Swapping side chains on a nanobody against a CPCC domain protein

The target is a cysteine-rich CPCC domain-containing protein from Streptosporangiaceae, possibly just one domain of it: MTSTATAIHCPDCQVEPGTPHELGCDVACCPVCGIQQLQCREHEFAEVFSIWTGRWPGEVECEREGWWCIWRPGEGGWVRCDPDHPEARHDLNRLLIAAGNRELVWSREHQQWVRL

The starting nanobody, numbered sequentially rather than by an antibody scheme: EVQLLESGGGLVQPGGSLRLSCAASGRKVRIYSMAWFRQAPGKERELVSEIRYDGRIYYADSVKGRFTISRDNSKNTLYLQMNSLKPEDTAVYYCNADGSFFNPNLDYWGQGTLVTVSS

Here is the predicted structure of the unmutated complex.
């Protein structure tokens, strides 16, 4: 009962970790600018697809930045929390905002959002 | 776009069981997690259980050992098996799919299915 028996394939295109996403995969990021490949109009004809790492896009960045959130009843919303909270999950919306305001920028070399 | 349709709610006696289903339809979009929430009259909507894209599962303490979340191998149906039901489980149960990768507040919700646990 090891992690290899539960290896995480891309939830959309089903490729194994380390493999480029298939054409039309809605999980894939644009390798040039880091946004969802399907929504990227500036690089929509790129012939190179990003790699499925086994991790949802942005999780490594959130762990590096310490960005976690938890559900709070009453507003249907996710709020920031400490990383050690037992119900914590990666605050991917915070990453999207930071990317949009250029607090983090896409690194083509590292295929990650990085802090300037 | 994803449309979520819950079913399987109803009236059941304490100690009984129900199985909720949530069918997802429409264009397949990136879904980080699917979850069941519930809201009882006069209470805040609460997270009951969640299954993430990687298969990790969360249960609220109030339902651990009694409820089981699962997904169909086809990935288009979410289930909640509810055993040993108690009156405090009475609520409208909502299916949720979280697609908030790359676009804040991109959540999908069903209309809810009522579960009533009463003698």
């Amino acid at each position: 009962m090891t992690s290899t028996a539960t290896a995480i394939h891309c939830p959309d295109c089903q490729v194994e970790p380390g493999t480029p996403h298939e054409l039309g995969c809605d999980v894939a990021c644009c390798p040039v600018c880091g946004i969802q490949q399907l929504q990227c109009r500036e690089h929509e004809f790129a012939e190179v697809f990003s790699i499925w790492t086994g991790r949802w896009p942005g999780e490594v960045e959130c762990e590096r930045e310490g960005w976690w959130c938890i559900w709070r009843p009453g507003e249907g919303g996710w709020v920031r929390c400490d990383p050690d909270h037992p119900e914590a999950r990666h605050d991917l919306n915070r990453l999207l905002i930071a990317a949009g305001n250029r607090e983090l920028v896409w690194s083509r070399e590292h295929q990650q959002w990085v802090r300037l | 776009e994803v449309q979520l349709l819950e079913s399987g709610g109803g009236l059941v006696q304490p100690g009984g069981s129900l199985r909720l289903s949530c069918a997802a339809s429409g264009r397949k979009v990136r879904i980080y997690s699917m979850a069941w929430f519930r809201q009882a009259p006069g209470k805040e909507r609460e997270l009951v259980s969640e299954i993430r894209y990687d298969g990790r599962i969360y249960y609220a303490d109030s339902v651990k050992g009694r409820f089981t979340i699962s997904r169909d191998n086809s990935k288009n149906t979410l289930y909640l098996q509810m055993n040993s039901l108690k009156p405090e489980d009475t609520a409208v149960y909502y299916c949720n799919a979280d697609g908030s990768f790359f676009n804040p507040n991109l959540d999908y919700w069903g209309q809810g299915t009522l579960v009533t646990v009463s003698s």

Every structure and outcome here is a computer prediction, with nothing measured at the bench.

The first round swaps R30S in the binder's CDR1. Predicted affinity stays about the same. The arginine rests against the target's D26, Q36 and W56 and hydrogen bonds to Q36, while serine makes no lasting contact. The binder's I31 moves onto target P11, D12 and D26, which may offset both that loss and the contacts that binder Y32 gives up. The starting design remains the incumbent, the best so far.

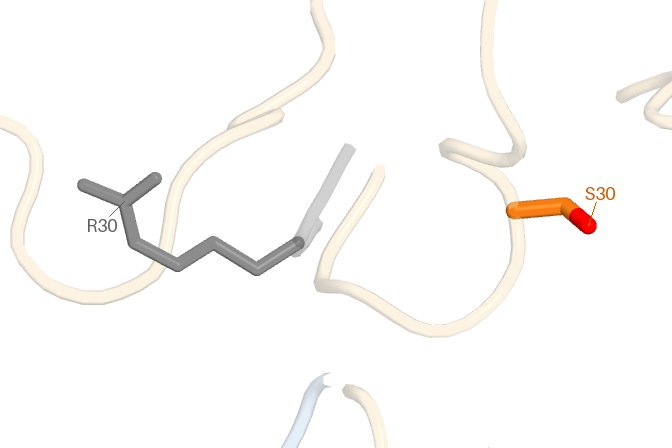
R30S, with the old binder laid onto the new pose and no target residue near enough to draw; close-ups show old side chains in gray, new ones in orange and target residues in blue. These views use one predicted model apiece and draw its polar contacts as dashes; the text goes by what most predictions agree on, which may be fewer bonds.

Next come N96E and F102L, both in CDR3. This variant is predicted to perform better than the incumbent. N96 has no stable partner, whereas glutamate forms a salt bridge with the target's R89, already paired with the binder's E50 and D98. At 102, phenylalanine lies against target C29, I35, Q36 and L96, and the smaller leucine only grazes that patch. The new charge pair is the likelier source of the gain, though neither swap is tested alone. Both carry forward.

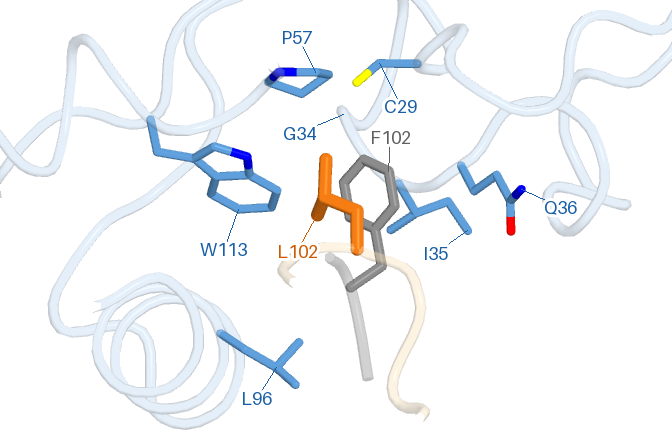
F102L beside target C29, G34, I35, Q36, P57, L96 and W113.

Round three combines Y53R in CDR2 with L102S in CDR3. The modelled grip is far worse, and the binder has no reliable placement on the target. In the incumbent, Y53 sits against target P11, W52, R55, W56 and E59, hydrogen bonding to E59 and the backbone of W56. Arginine cannot reproduce that rigid ring and hydroxyl, and serine strips a greasy side chain from 102. Since L102 makes only light contact, the tyrosine is the stronger suspect. The incumbent stays.

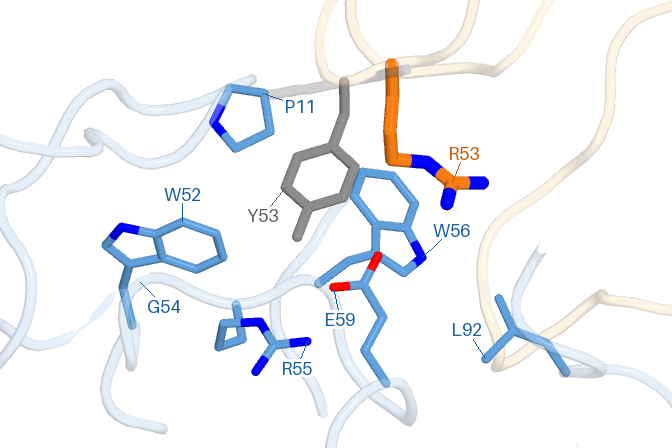
Y53R with target P11, W52, G54, R55, W56, E59 and L92.

Round four tries D98W in CDR3. Following this swap, predicted binding is enhanced. Aspartate forms a salt bridge with the target's R89, and tryptophan gives that up to lie against R89, C69 and W78. With binder E50 and E96 already answering the arginine's charge, a third acid is plausibly worth less than a broad ring that covers nonpolar surface. Aromatic faces also pair well with arginine. W98 joins the incumbent.

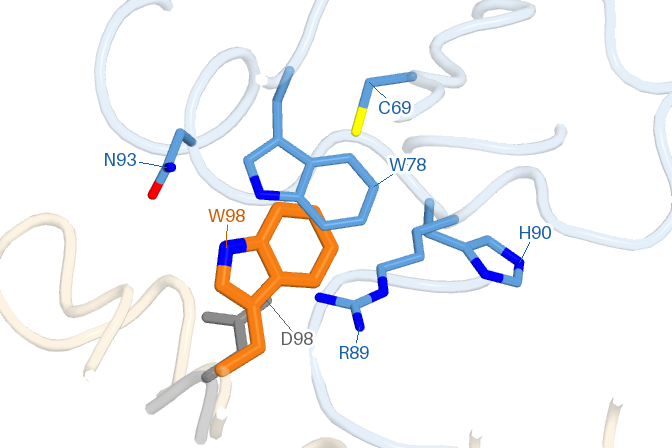
D98W among target C69, W78, R89, H90 and N93.

Y53L and Y58S arrive together in CDR2. The prediction flags this pair as probably far looser than the incumbent, with no trustworthy docked structure. Leucine keeps some greasy bulk at 53 but cannot make the tyrosine's hydrogen bonds to target W56 and E59. Serine removes the ring that rests on target P86 and E87. Either loss could matter, and both swaps are dropped.

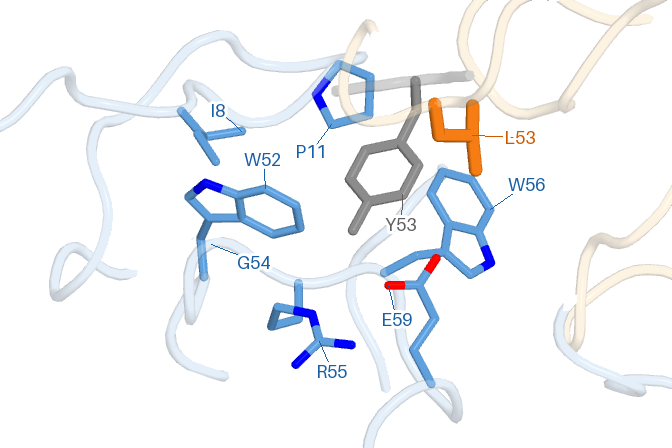
Y53L near target I8, P11, W52, G54, R55, W56 and E59.

Round six makes the neighboring CDR1 swaps Y32K and S33N. Predicted affinity is essentially unchanged. Y32 touches the target's W56, E59 and L92 and hydrogen bonds to E59 and H90. Lysine keeps W56 but reaches toward target P11 and D12 and forms a salt bridge with D26. Position 33 goes from brushing target R89 to brushing W56. One set of contacts seems to substitute for another, and the incumbent holds.

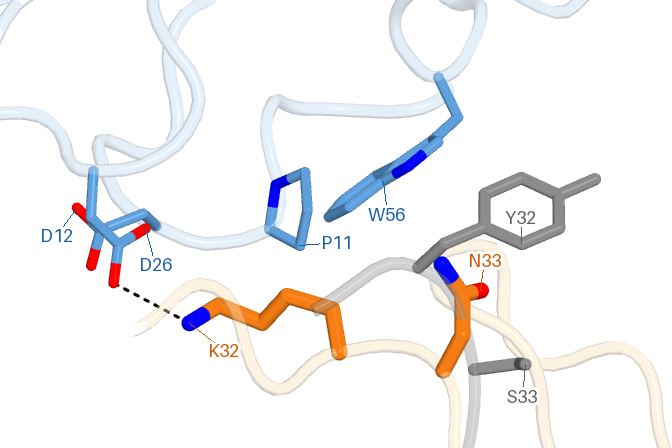
Y32K and S33N with target P11, D12, D26 and W56, the old binder laid onto the new pose.

Round seven pairs S33V in CDR1 with N105Y in CDR3. In the model, this variant outperforms the incumbent. Serine only skims the target's R89, while valine settles against it. N105 hydrogen bonds to target N93, and the tyrosine replacing it finds no consistent partner. Binder R30 also gains a backbone hydrogen bond to target D26. A snugger fit around R89 is a reasonable explanation, although valine's share cannot be separated out. Both swaps are kept.

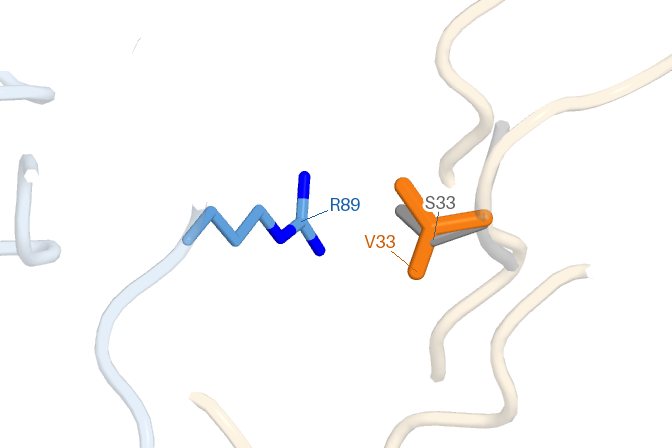
S33V next to target R89.

Then come V33E in CDR1 and D54M in CDR2. With these, the binder is expected to grip the target worse. Glutamate keeps the contact with target R89 and adds a salt bridge, while position 54 goes from grazing target T4 to resting on I8. Both look like gains, so the new contacts do not explain the result. Another acid near binder E50 and E96 may be too much charge, and binder R30 loses its backbone bond to target D26. The incumbent is unchanged.

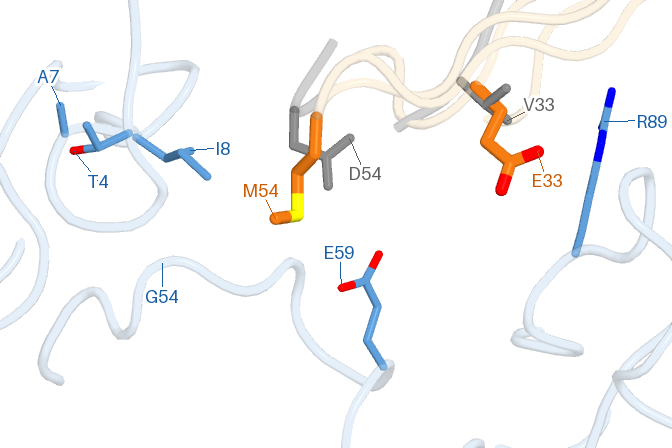
D54M and V33E with target T4, A7, I8, G54, E59 and R89.

Round nine tests Y32E in CDR1 and Y58H in CDR2. Predicted binding is sharply reduced, and the model cannot settle on a complex. Glutamate replaces a ring that touches target W56, E59 and L92 with a negative charge, near the acidic E59 and D26. Repulsion is plausible, especially as lysine was tolerated here. Histidine also offers target P86 and E87 a smaller ring, so the cause is uncertain. Neither swap survives.

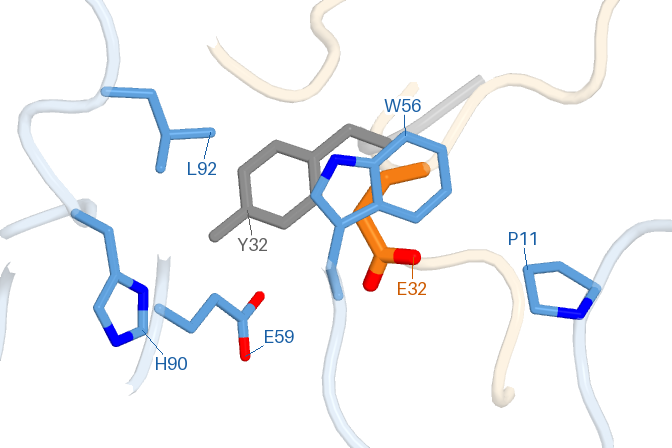
Y32E beside target P11, W56, E59, H90 and L92.

Round ten is K28T in CDR1. It comes out as probably indistinguishable from the incumbent in predicted binding. Lysine forms a salt bridge with the target's D12, and threonine holds on to nothing. Binder R30 loses some contact with target D12 and D26 too. The lysine's bridge apparently adds little, as is common for charge pairs exposed to water. The incumbent keeps K28.

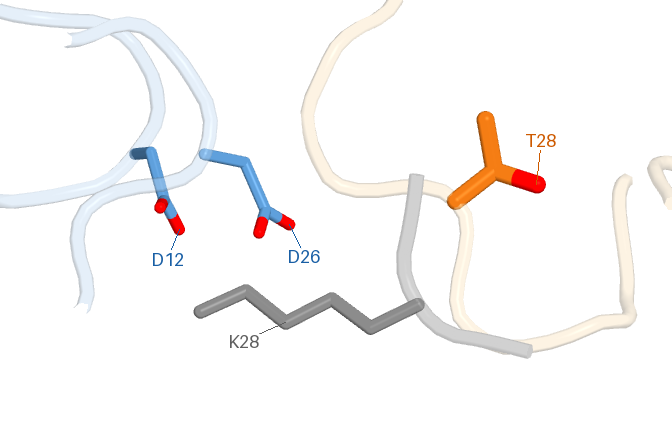
K28T near target D12 and D26.

Round eleven combines A35G in CDR1 with Y53V in CDR2. Predicted affinity falls steeply, leaving no dependable binding geometry. A35 only brushes the target's R89, though glycine could loosen the binder's own fold. Valine is short and has no hydroxyl, so it is unlikely to replace Y53 against target R55, W56 and E59. Losing this tyrosine again coincides with a collapse, again alongside another swap. Both are discarded.

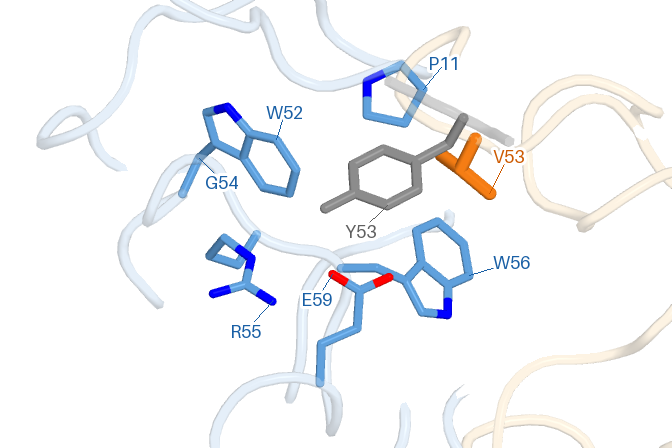
Y53V with target P11, W52, G54, R55, W56 and E59.

Round twelve makes the single CDR1 swap Y32W. The variant is computed to perform worse than the incumbent. Tryptophan keeps contact with target W56, E59 and L92, spreads onto R89 and H90, and still hydrogen bonds to E59. However, the hydrogen bond to H90 goes, and binder R30 loses contacts with target D12 and D26. The larger ring may disturb the loop's fit even as it touches more surface. Y32 stays.

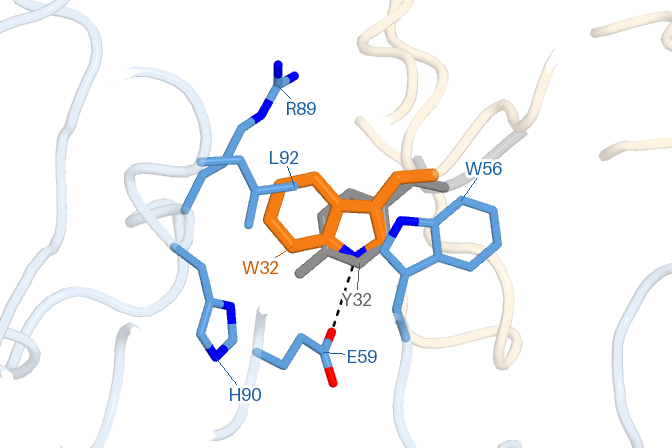
Y32W among target W56, E59, R89, H90 and L92.

Next are R52N in CDR2 and L102Y in CDR3. The modelled grip is about the same. R52 has a salt bridge to target E59, lies against R89, and hydrogen bonds to H90 and the backbone of A88. Asparagine keeps none of this. Meanwhile, position 102 leaves target L95 and L96 for C29, I35, Q36 and P57. The tyrosine may be compensating, or R52 may matter less than its contacts suggest. The incumbent stands.

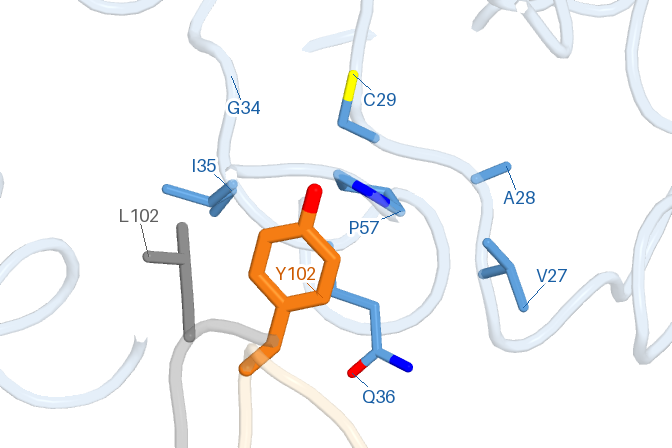
L102Y beside target V27, A28, C29, G34, I35, Q36 and P57.

Round fourteen brings V33H in CDR1 and Y58N in CDR2. Predicted binding is reduced. Histidine touches target R89, as valine does, while asparagine trades the tyrosine's contact with target P86 and E87 for a hydrogen bond to the P86 backbone. Binder R30 and R52 lose hydrogen bonds to target D26 and A88, respectively. Extra bulk at 33 or the missing ring at 58 could be responsible. Neither swap is kept.

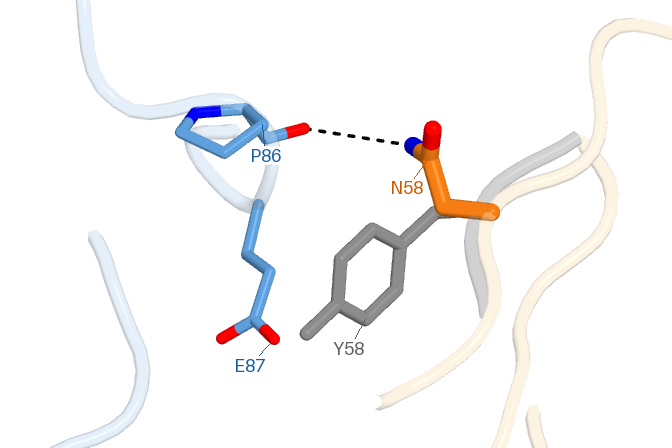
Y58N next to target P86 and E87.

Round fifteen tries F101W in CDR3. The prediction flags it as probably level with the incumbent. Both rings lie against target C29 and P57, with tryptophan touching W56 in place of L95. This nonpolar patch seems to accept either aromatic without rewarding the larger one. F101 remains.

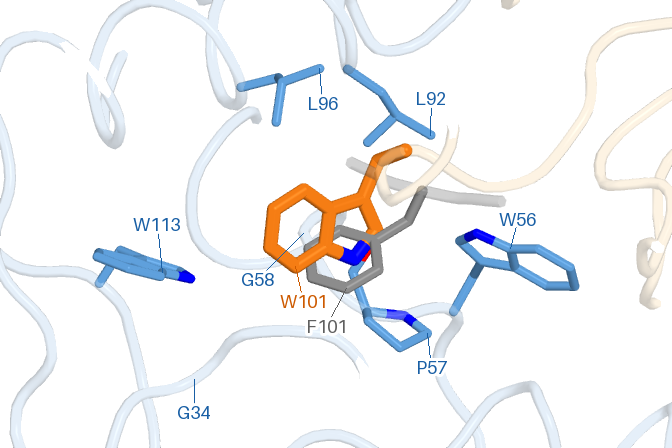
F101W with target G34, W56, P57, G58, L92, L96 and W113.

Round sixteen pairs R30Y in CDR1 with P104L in CDR3. Predicted affinity goes down. In this incumbent, R30 stretches across target P11, D12, D26, V27 and W56, with a salt bridge to D12 and hydrogen bonds to P11 and D26. Tyrosine merely grazes P11. Proline rests on target N93 and L96, while leucine only skims L96. Binder I31 gains contacts, but Y32 loses its hydrogen bonds to target E59 and H90. Since serine was tolerated at 30 in the starting design, the missing arginine may not be the whole explanation. The incumbent holds.

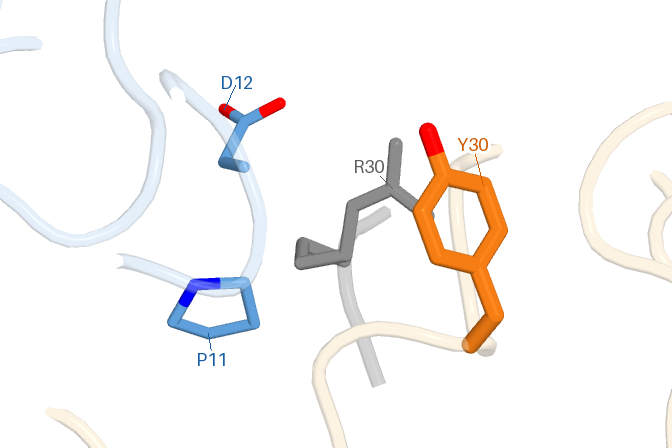
R30Y near target P11 and D12, with the old binder laid onto the new pose.

The best design overall carries S33V, N96E, D98W, F102L and N105Y. It is predicted to bind far better than the start, with a confidently modelled interface.

Its sequence is: EVQLLESGGGLVQPGGSLRLSCAASGRKVRIYVMAWFRQAPGKERELVSEIRYDGRIYYADSVKGRFTISRDNSKNTLYLQMNSLKPEDTAVYYCEAWGSFLNPYLDYWGQGTLVTVSS

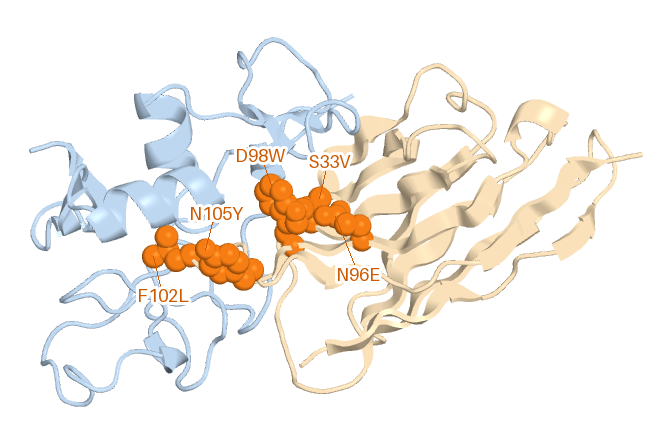
The whole final complex, with the target in pale blue, the binder in pale orange and side chains that differ from the start as orange spheres.

The predictions favor a binder that surrounds the target's R89 with a mix of charge and nonpolar surface: glutamates at binder 50 and 96, a compact valine at 33, and a tryptophan at 98 that also reaches target C69 and W78. Only that tryptophan improves predicted binding in a swap made alone. Around the target's W56 and E59, the predictions favor tyrosines at binder 53 and 32, each supplying a ring and hydrogen bonds. Binder Y58 covers target P86 and E87, and the framework's F37, R45 and W109 meet target W71, though those framework positions go untested.

There appears to be more freedom at binder 28, at 101, where either aromatic tried serves, and at 102, which accommodates leucine or a ring. The predictions argue against tryptophan at 32 and, less certainly because the swaps come in pairs, against an acid at 32, glutamate or histidine at 33, and smaller residues at 58. Above all, they favor leaving Y53 in place, since every variant lacking it loses a credible modelled complex.